# Nanobody swaps against a Variovorax protein

The target was the virulence factor membrane-bound polymerase C-terminal domain-containing protein from Variovorax sp.

Target sequence: MLLFQNTVRFAELTTTELTPQNAAYINALAKDMLHFSPEPRVVSQLLDSAVLLGRTDEVAFYSARYKAAFPQAYAQWLKSEKLPRQSLGPLQ

Starting nanobody, numbered sequentially along the chain: QVQLVESGGGLVQAGGSLRLSCAVSGRTLSKYVIGWFRQAPGKEREFVAGIRWSDGKTYVADSAKGRFTISRDNAKNSVYLQMDSLKPEDTALYYCAAVEVSPRLAEFLEDAYDYWGQGTQVTVSS

The two are predicted to dock like this:
């Protein structure tokens, strides 16, 4: 409900590079943000962090909902996971 | 092209063991993750275990941890799923699948996998 704090948390979530060291923090932040901004970038960070953490049930649960709610974004997210970054080109 | 053939399924009593095999042909495996998925009647297909060929890193679903072990045999281009302490809820059609590794590969998702075997049935009686 605190608009300024949620804007800051959203920016942190969407701009922070995901690493093994911060994956648990990013995952928790993404879950919190789903209440305020249930949109593809938030779900993508949740899923990417869950994959790094090896949380297979969590990946299954949220990926099914991502696919159902945002099918085009899910397809793009899935394609990004399967391709090297350089194959997406500079115009992504 | 990658081709996968599963074998080793069958009927087993609860508490028993089975070893599933996945023979892989067609391409050099060093760029691939090989995964096992299963589908119980009336349920969605779910990840069981996977192995990255290049370094042998394994991933095991929470439902299978401590009971299932995935391994590989480089000489035979084969992946094995050793299933111990089997339960009736492990009854399913088990599939072997393959996908080329990427930096952000989601090995736990069936949608990520490009190549699939025909499946082998595992039935666990109580």
């Amino acid at each position: 409900m605190l608009l300024f704090q949620n804007t800051v948390r959203f920016a942190e979530l969407t701009t922070t590079e995901l690493t093994p060291q911060n994956a648990a923090y990013i995952n928790a932040l993404a879950k919190d943000m789903l209440h305020f901004s249930p949109e593809p970038r938030v779900v993508s960070q949740l899923l990417d962090s869950a994959v790094l953490l090896g949380r297979t049930d969590e990946v299954a649960f949220y990926s099914a909902r991502y696919k159902a709610a945002f099918p085009q974004a899910y397809a793009q997210w899935l394609k990004s996971e399967k391709l090297p970054r350089q194959s997406l080109g500079p115009l992504q | 092209q990658v081709q996968l053939v599963e074998s080793g399924g069958g009927l087993v009593q609860a508490g028993g063991s089975l070893r599933l095999s996945c023979a892989v042909s067609g391409r050099t495996l060093s760029k691939y993750v090989i995964g096992w998925f299963r589908q119980a009647p009336g349920k969605e297909r779910e990840f069981v275990a996977g192995i990255r060929w290049s370094d042998g890193k394994t991933y095991v679903a929470d439902s299978a941890k401590g009971r299932f072990t995935i391994s590989r045999d480089n000489a035979k281009n084969s992946v094995y799923l050793q299933m111990d302490s089997l339960k009736p809820e492990d009854t399913a059609l088990y599939y072997c699948a393959a996908v080329e590794v990427s930096p952000r590969l989601a090995e736990f998702l069936e949608d990520a996998y490009d190549y699939w075997g025909q499946g082998t049935q595992v039935t666990v009686s109580s």

All structures and binding effects described here were inferred by computation, not observed in experiments.

## CDR3 and the target's helices

The first mutant, D111→N in the binder's CDR3, was expected to weaken binding. D111 had formed a salt bridge with target K67, hydrogen-bonded to target Y74 and rested against target Y74 and L78. With asparagine, the binder had no reliable placement. The two side chains are similar in shape, so the missing negative charge was the likely cause.

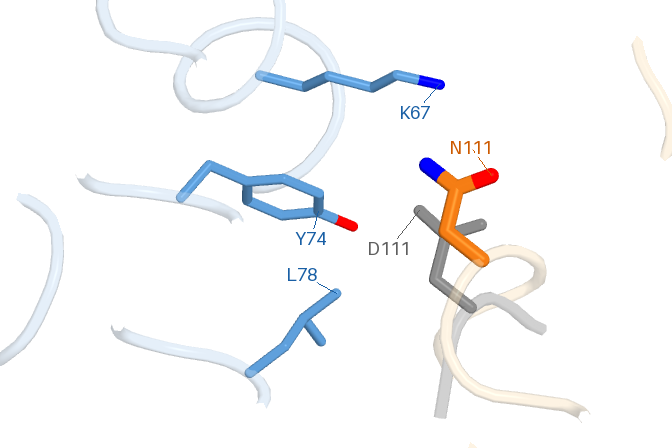
D111→N, with the old side chain in gray, the new one in orange and target K67, Y74 and L78 in blue. Here and below, any dashes link polar atoms that lie close in one sampled model; the text follows the consensus of the predictions, so the two can differ.

Following P103→V in CDR3, the binder was predicted to bind about as strongly as before. Proline had only grazed target P84, and valine only grazed target K82. The pose moved and binder S102 stopped packing against that lysine. Neither side chain appeared to contribute much, and proline stayed.

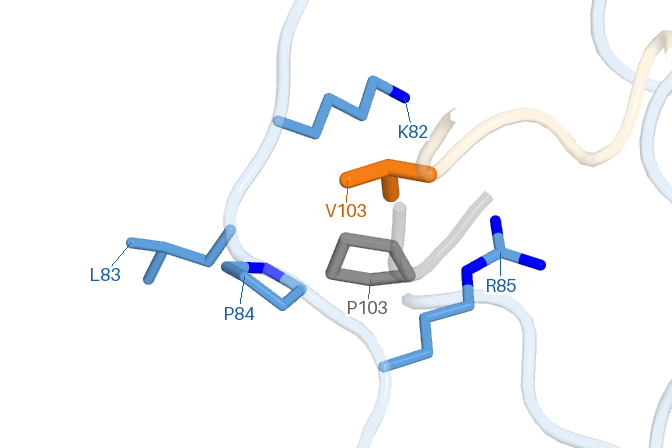
P103→V beside target K82, L83, P84 and R85.

The modeled complex suggested that L109→H, versus the running best, loosened binding. This CDR3 leucine had sat against target V59, S63 and W77, and the mutant could not be docked with confidence. A polar imidazole ring probably suited this largely hydrophobic patch poorly.

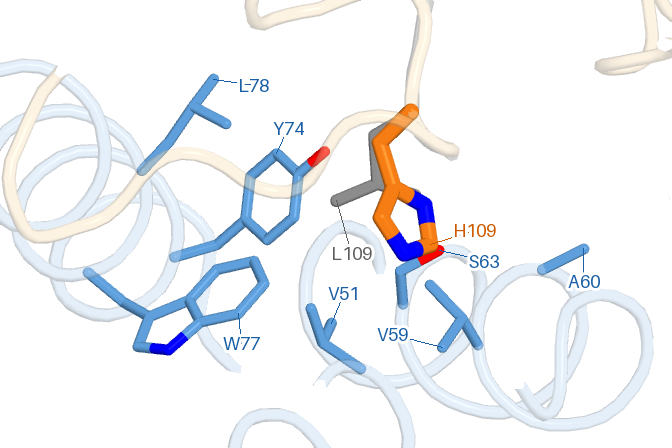
L109→H, laid onto the earlier pose, near target V59, S63 and W77.

L109→R was expected to weaken binding. It too left the binding pose uncertain. Arginine would have brought a long, charged side chain up to target V59 and W77, where shedding its water would presumably be costly. The starting design remained the running best.

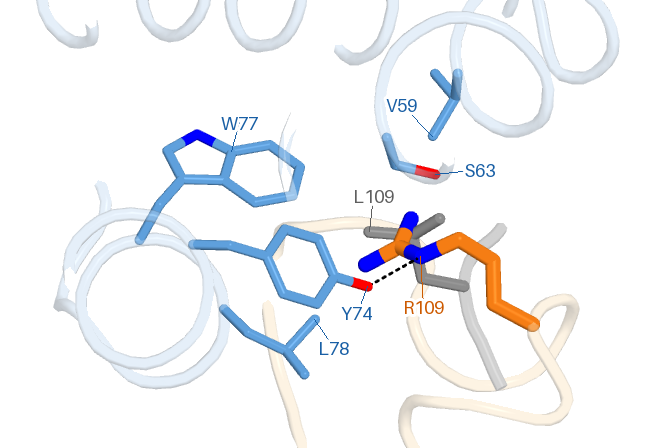
L109→R with target V59, S63, Y74, W77 and L78.

Following A106→G and D111→S together, the binder was predicted to bind more weakly, and no dependable pose emerged. In CDR3, A106 had only brushed target V51, W77 and E81. Serine could not replace the salt bridge to target K67, and glycine may have made the loop more flexible, but their effects could not be separated.

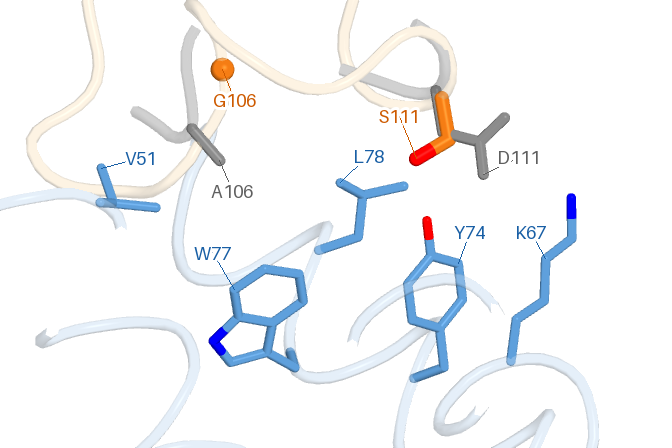
A106→G and D111→S, laid onto the earlier pose, near target V51, K67, Y74 and W77.

The modeled complex suggested that L109→I tightened binding. Isoleucine met the same target residues as leucine: V59, S63 and W77. Elsewhere, binder R104 gained a hydrogen bond to target S80 and binder A106 settled against target W77, while binder A112 lost its backbone hydrogen bond to target K82. Branching closer to the backbone may have adjusted the loop while preserving the hydrophobic fit. This mutant became the running best.

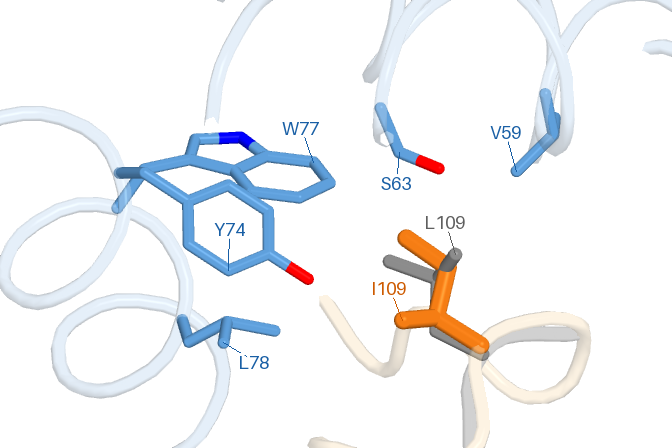
L109→I among target V59, S63, Y74, W77 and L78.

## Around target V51 and T56

F108→L, in CDR3, was expected to weaken binding. The phenyl ring had covered target V51, G54, T56 and V59, whereas leucine reached only T56 and V59. In the altered pose, binder L105 met target V51 and binder I109 met target L78, but binder A106 left target W77. The new contacts apparently did not make up for the broad, flat ring.

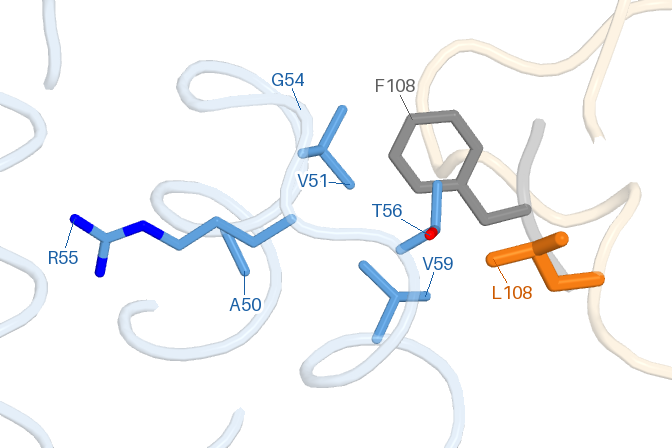
F108→L beside target V51, G54, T56 and V59.

Following R104→Q and F108→V, the binder was predicted to bind much more weakly. R104, also in CDR3, had made a salt bridge with target D48 and a hydrogen bond to target S80, though it lay against the like-charged target R85. The swaps removed both that charge and the neighboring aromatic ring, and left no trustworthy pose. Neither could be blamed alone.

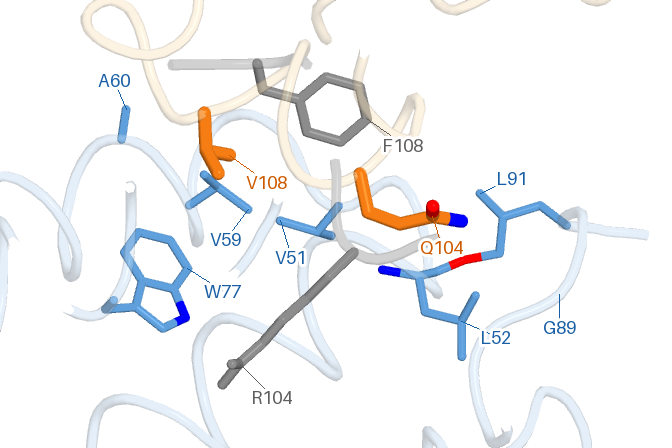
R104→Q and F108→V, laid onto the earlier pose, near target V51, L52, V59 and W77.

The modeled complex suggested that F108→A, versus the running best, loosened binding. Like leucine, alanine kept contact with target T56 and V59 but lost V51 and G54. The binder moved, its D62 backbone hydrogen bond switched from target T56 to D57, and its A106 left target W77. Both single swaps pointed to a need for a side chain that spans this surface.

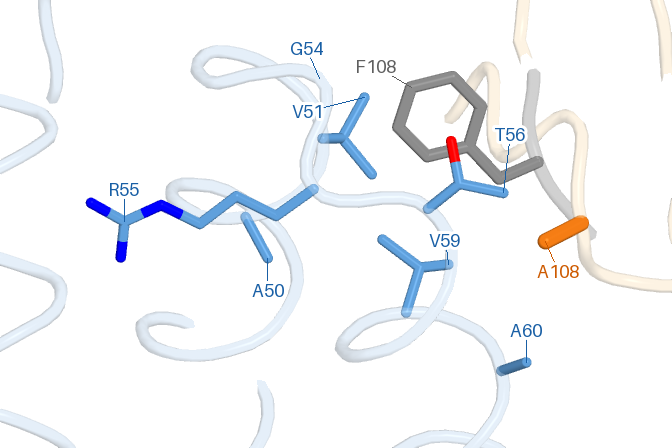
F108→A with target V51, G54, T56 and V59.

## The target's W77 region and C-terminal tail

A106→K was expected to improve binding. Alanine had packed only against target W77. Lysine lay along target W77 and L78, formed a salt bridge with target D48 and hydrogen-bonded to target S80. Binder R104 gave up its own bond to S80 but met target L83, binder Y59 met target L91, and binder D62 added a hydrogen bond to the target T56 backbone. A hydrocarbon stem with a charged tip seemed well matched to this mixed surface. The running best now carried L109→I and A106→K.

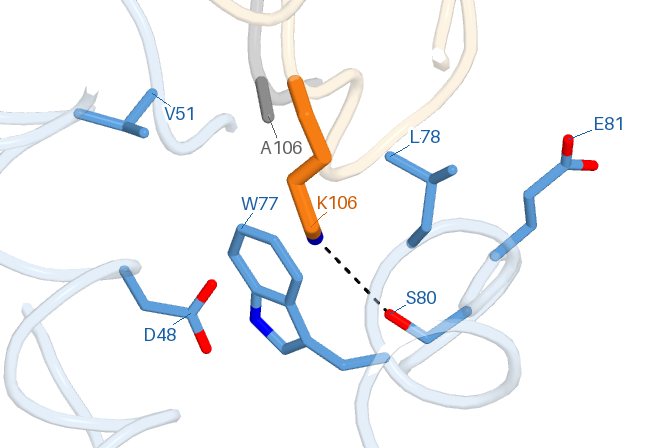
A106→K among target D48, W77, L78 and S80.

Following K57→I in CDR2 and L105→Y in CDR3, the binder was predicted to bind much more weakly. K57 had rested on target L91, while isoleucine only skimmed target P90. L105 had lightly touched target V51 and Q92, and tyrosine just brushed V51. The pose changed, and binder D62 lost its bond to the target T56 backbone. These modest changes did not explain so large a drop or show which swap caused it.

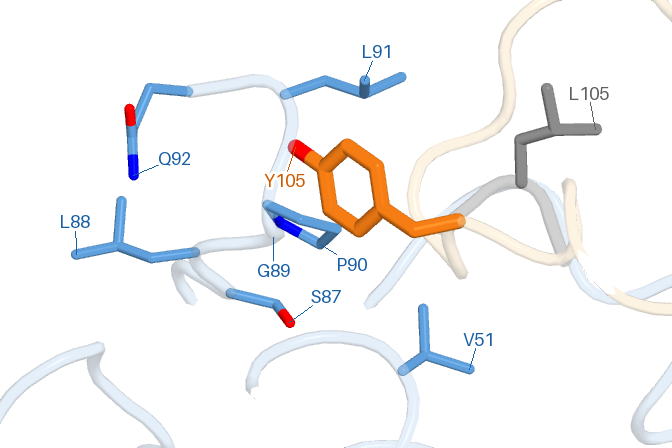
L105→Y near target V51, P90, L91 and Q92.

The modeled complex suggested that L105→T left binding essentially unchanged. Threonine, like leucine, made only glancing contact with target V51. Binder K106 gained hydrogen bonds to the backbone of target W77 and S80, while binder D62 lost its bond to the target T56 backbone and binder R104 left target L83. Gains and losses may have canceled, and leucine was kept.

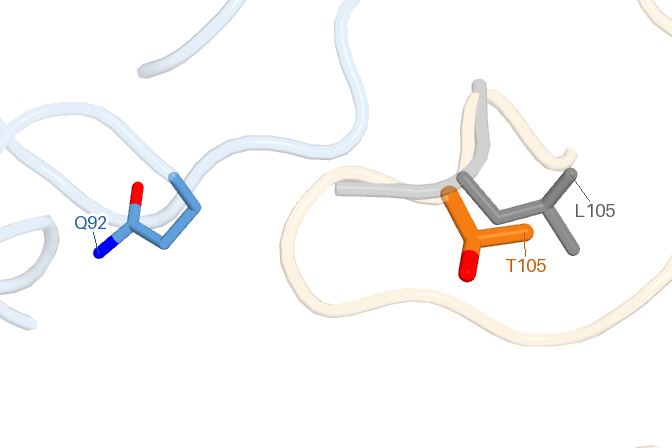
L105→T with target Q92.

P103→R with R104→H was expected to improve binding. Where proline had made only faint contacts, R103 packed against target K79 despite their like charges. H104 gave up the arginine's salt bridge with target D48 and its closeness to the positive target R85. Instead it formed a backbone-to-backbone hydrogen bond with target S80 and lay against target E81 and K82.

The binder also repositioned. Its L105 packed against target D48 and V51, and its K106 bonded to the target W77 backbone but no longer paired with D48. Binder Y59 left target L91, and binder I109 left target S63. The benefit may have come from reseating the loop as a whole, and neither swap could be credited alone. Both were carried into the running best.

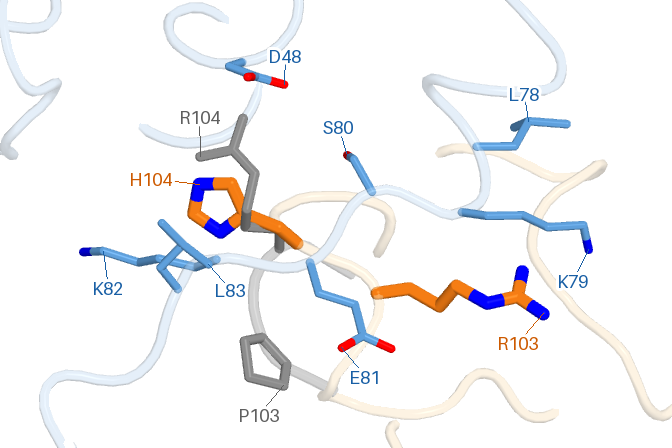
P103→R and R104→H beside target D48, K79, S80, E81 and K82.

## Binder positions outside the contact surface

Following K57→R, the binder was predicted to bind about as strongly as before. In this pose, neither lysine nor arginine made lasting contact with the target, which fitted a neutral result for a swap that preserved charge. Lysine stayed.

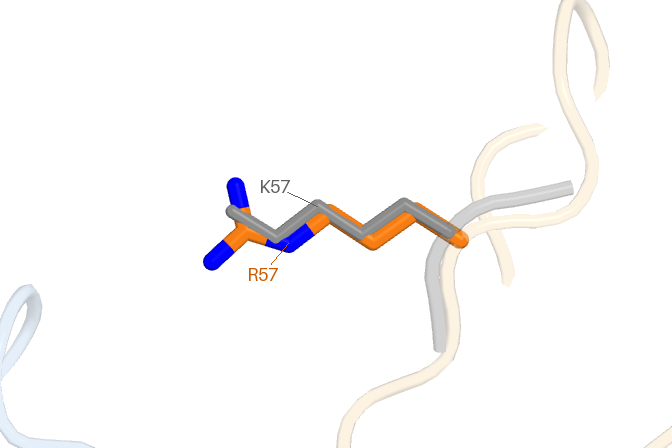
K57→R, with no target residue close enough to be drawn.

The modeled complex suggested that V101→A, versus the running best, greatly loosened binding. Neither residue at this CDR3 position touched the target consistently, so the contacts did not explain the result. Valine may have supported the loop's shape from within the nanobody.

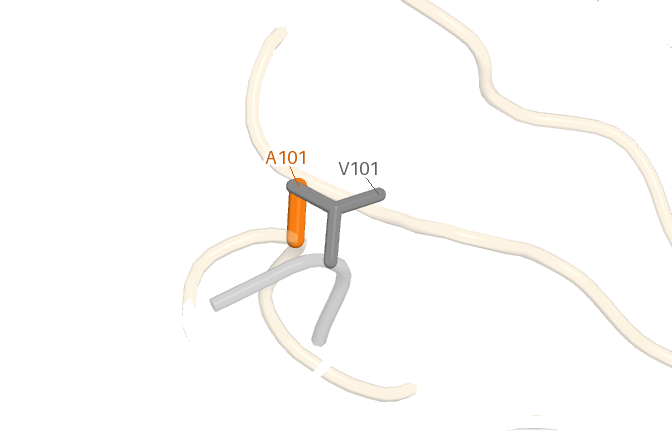
V101→A, with no target residue near enough to appear.

## CDR3 along target V59, W77 and L78

K106→V was expected to weaken binding greatly. Lysine had hydrogen-bonded to target S80 and the target W77 backbone while lying along W77 and L78. Valine kept only the packing against W77. As the binder shifted, its H104 gained a hydrogen bond to target D48, but its framework residues A61 and D62 lost contacts with target T56. Valine probably lacked both the reach and the polar tip for this site.

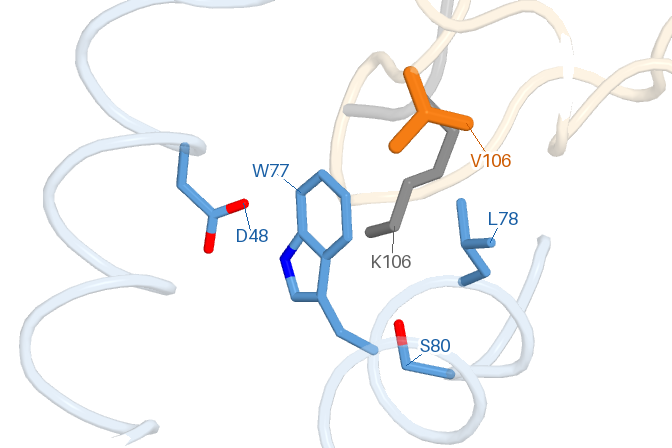
K106→V near target D48, W77, L78 and S80.

Following F108→A and I109→F, the binder was predicted to bind much more weakly. F108 had covered target V51, G54, T56 and V59, and I109 had sat against target V59 and W77. The mutant had no convincing pose. F108→A had already been unfavorable in an earlier design, and a ring placed one position along did not rescue it, although the effect of I109→F alone remained unknown.

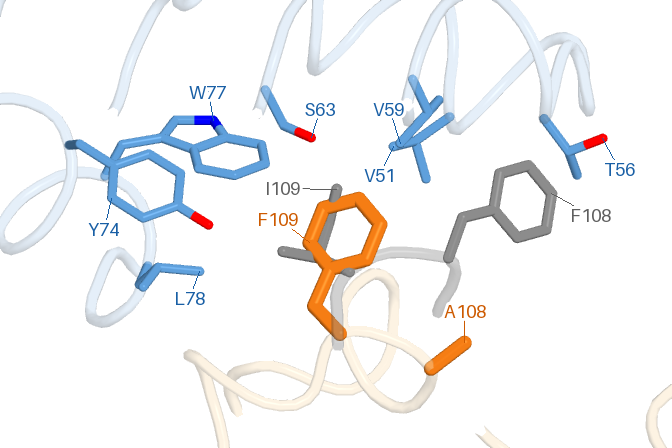
F108→A and I109→F with target V51, T56, V59 and W77.

The modeled complex suggested that D111→M greatly loosened binding. The binder could no longer be placed reliably. Methionine could in principle pack against target Y74 and L78, but it could not reproduce aspartate's salt bridge to target K67 and is a poor hydrogen-bond partner for Y74. As with asparagine, the result pointed to the importance of the carboxylate.

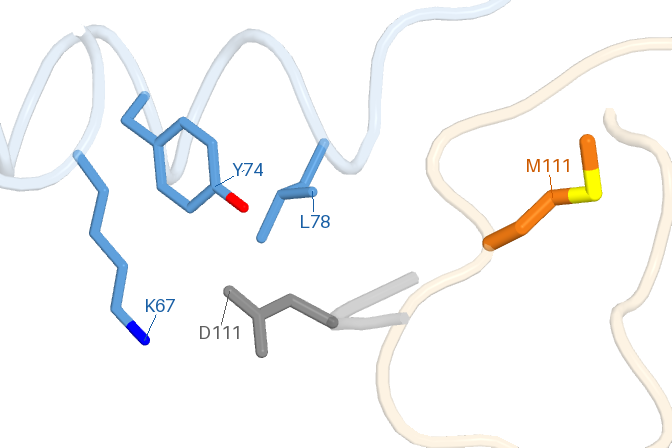
D111→M, laid onto the earlier pose, beside target K67, Y74 and L78.

K106→L was expected to weaken binding greatly. Leucine packed against target V51, W77 and L78 but made none of lysine's hydrogen bonds. In the changed pose, binder L105 met target P84 and R85, and binder E107 formed a salt bridge with R85, while framework residues F47, A61 and D62 lost contacts with target T56. Together with the valine result, this implied that hydrophobic packing could not stand in for lysine's amino group.

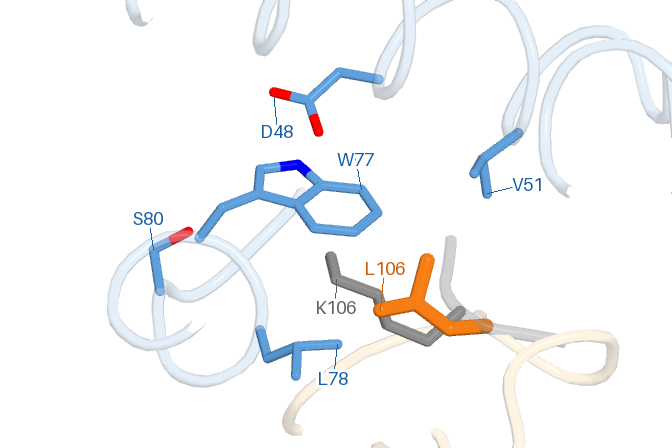
K106→L among target D48, V51, W77, L78 and S80.

## The whole interface

The best design overall carried P103→R, R104→H, A106→K and L109→I. It was predicted to bind far more strongly than the starting nanobody, and its interface was modeled with confidence.

Final sequence: QVQLVESGGGLVQAGGSLRLSCAVSGRTLSKYVIGWFRQAPGKEREFVAGIRWSDGKTYVADSAKGRFTISRDNAKNSVYLQMDSLKPEDTALYYCAAVEVSRHLKEFIEDAYDYWGQGTQVTVSS

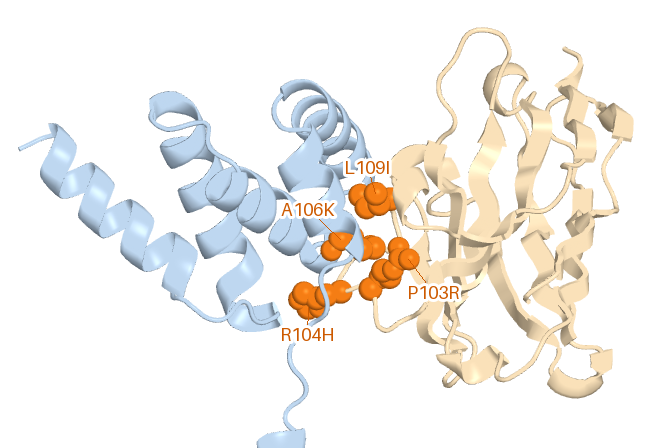
The final complex, with the target in pale blue, the binder in pale orange and the side chains that differ from the start as orange spheres.

The predictions favored a CDR3 with a hydrophobic center flanked by polar anchors. At the center, binder F108 spread an aromatic ring over target V51, G54, T56 and V59, and binder I109 fitted a branched aliphatic side chain against target V59 and W77. On one side, binder D111 offered a carboxylate to target K67 and Y74. On the other, binder K106 combined a long stem with hydrogen bonds to target W77 and S80. Binder R103 and H104 were favored as a pair along target K79 to K82, and framework residues F47, A61 and D62 held target T56.

The predictions disfavored shrinking binder position 108, placing histidine or arginine at 109, removing the charge at 111, or replacing K106 with a purely hydrophobic residue. They also favored keeping binder V101 over trimming it to alanine, even though it made no steady contact with the target.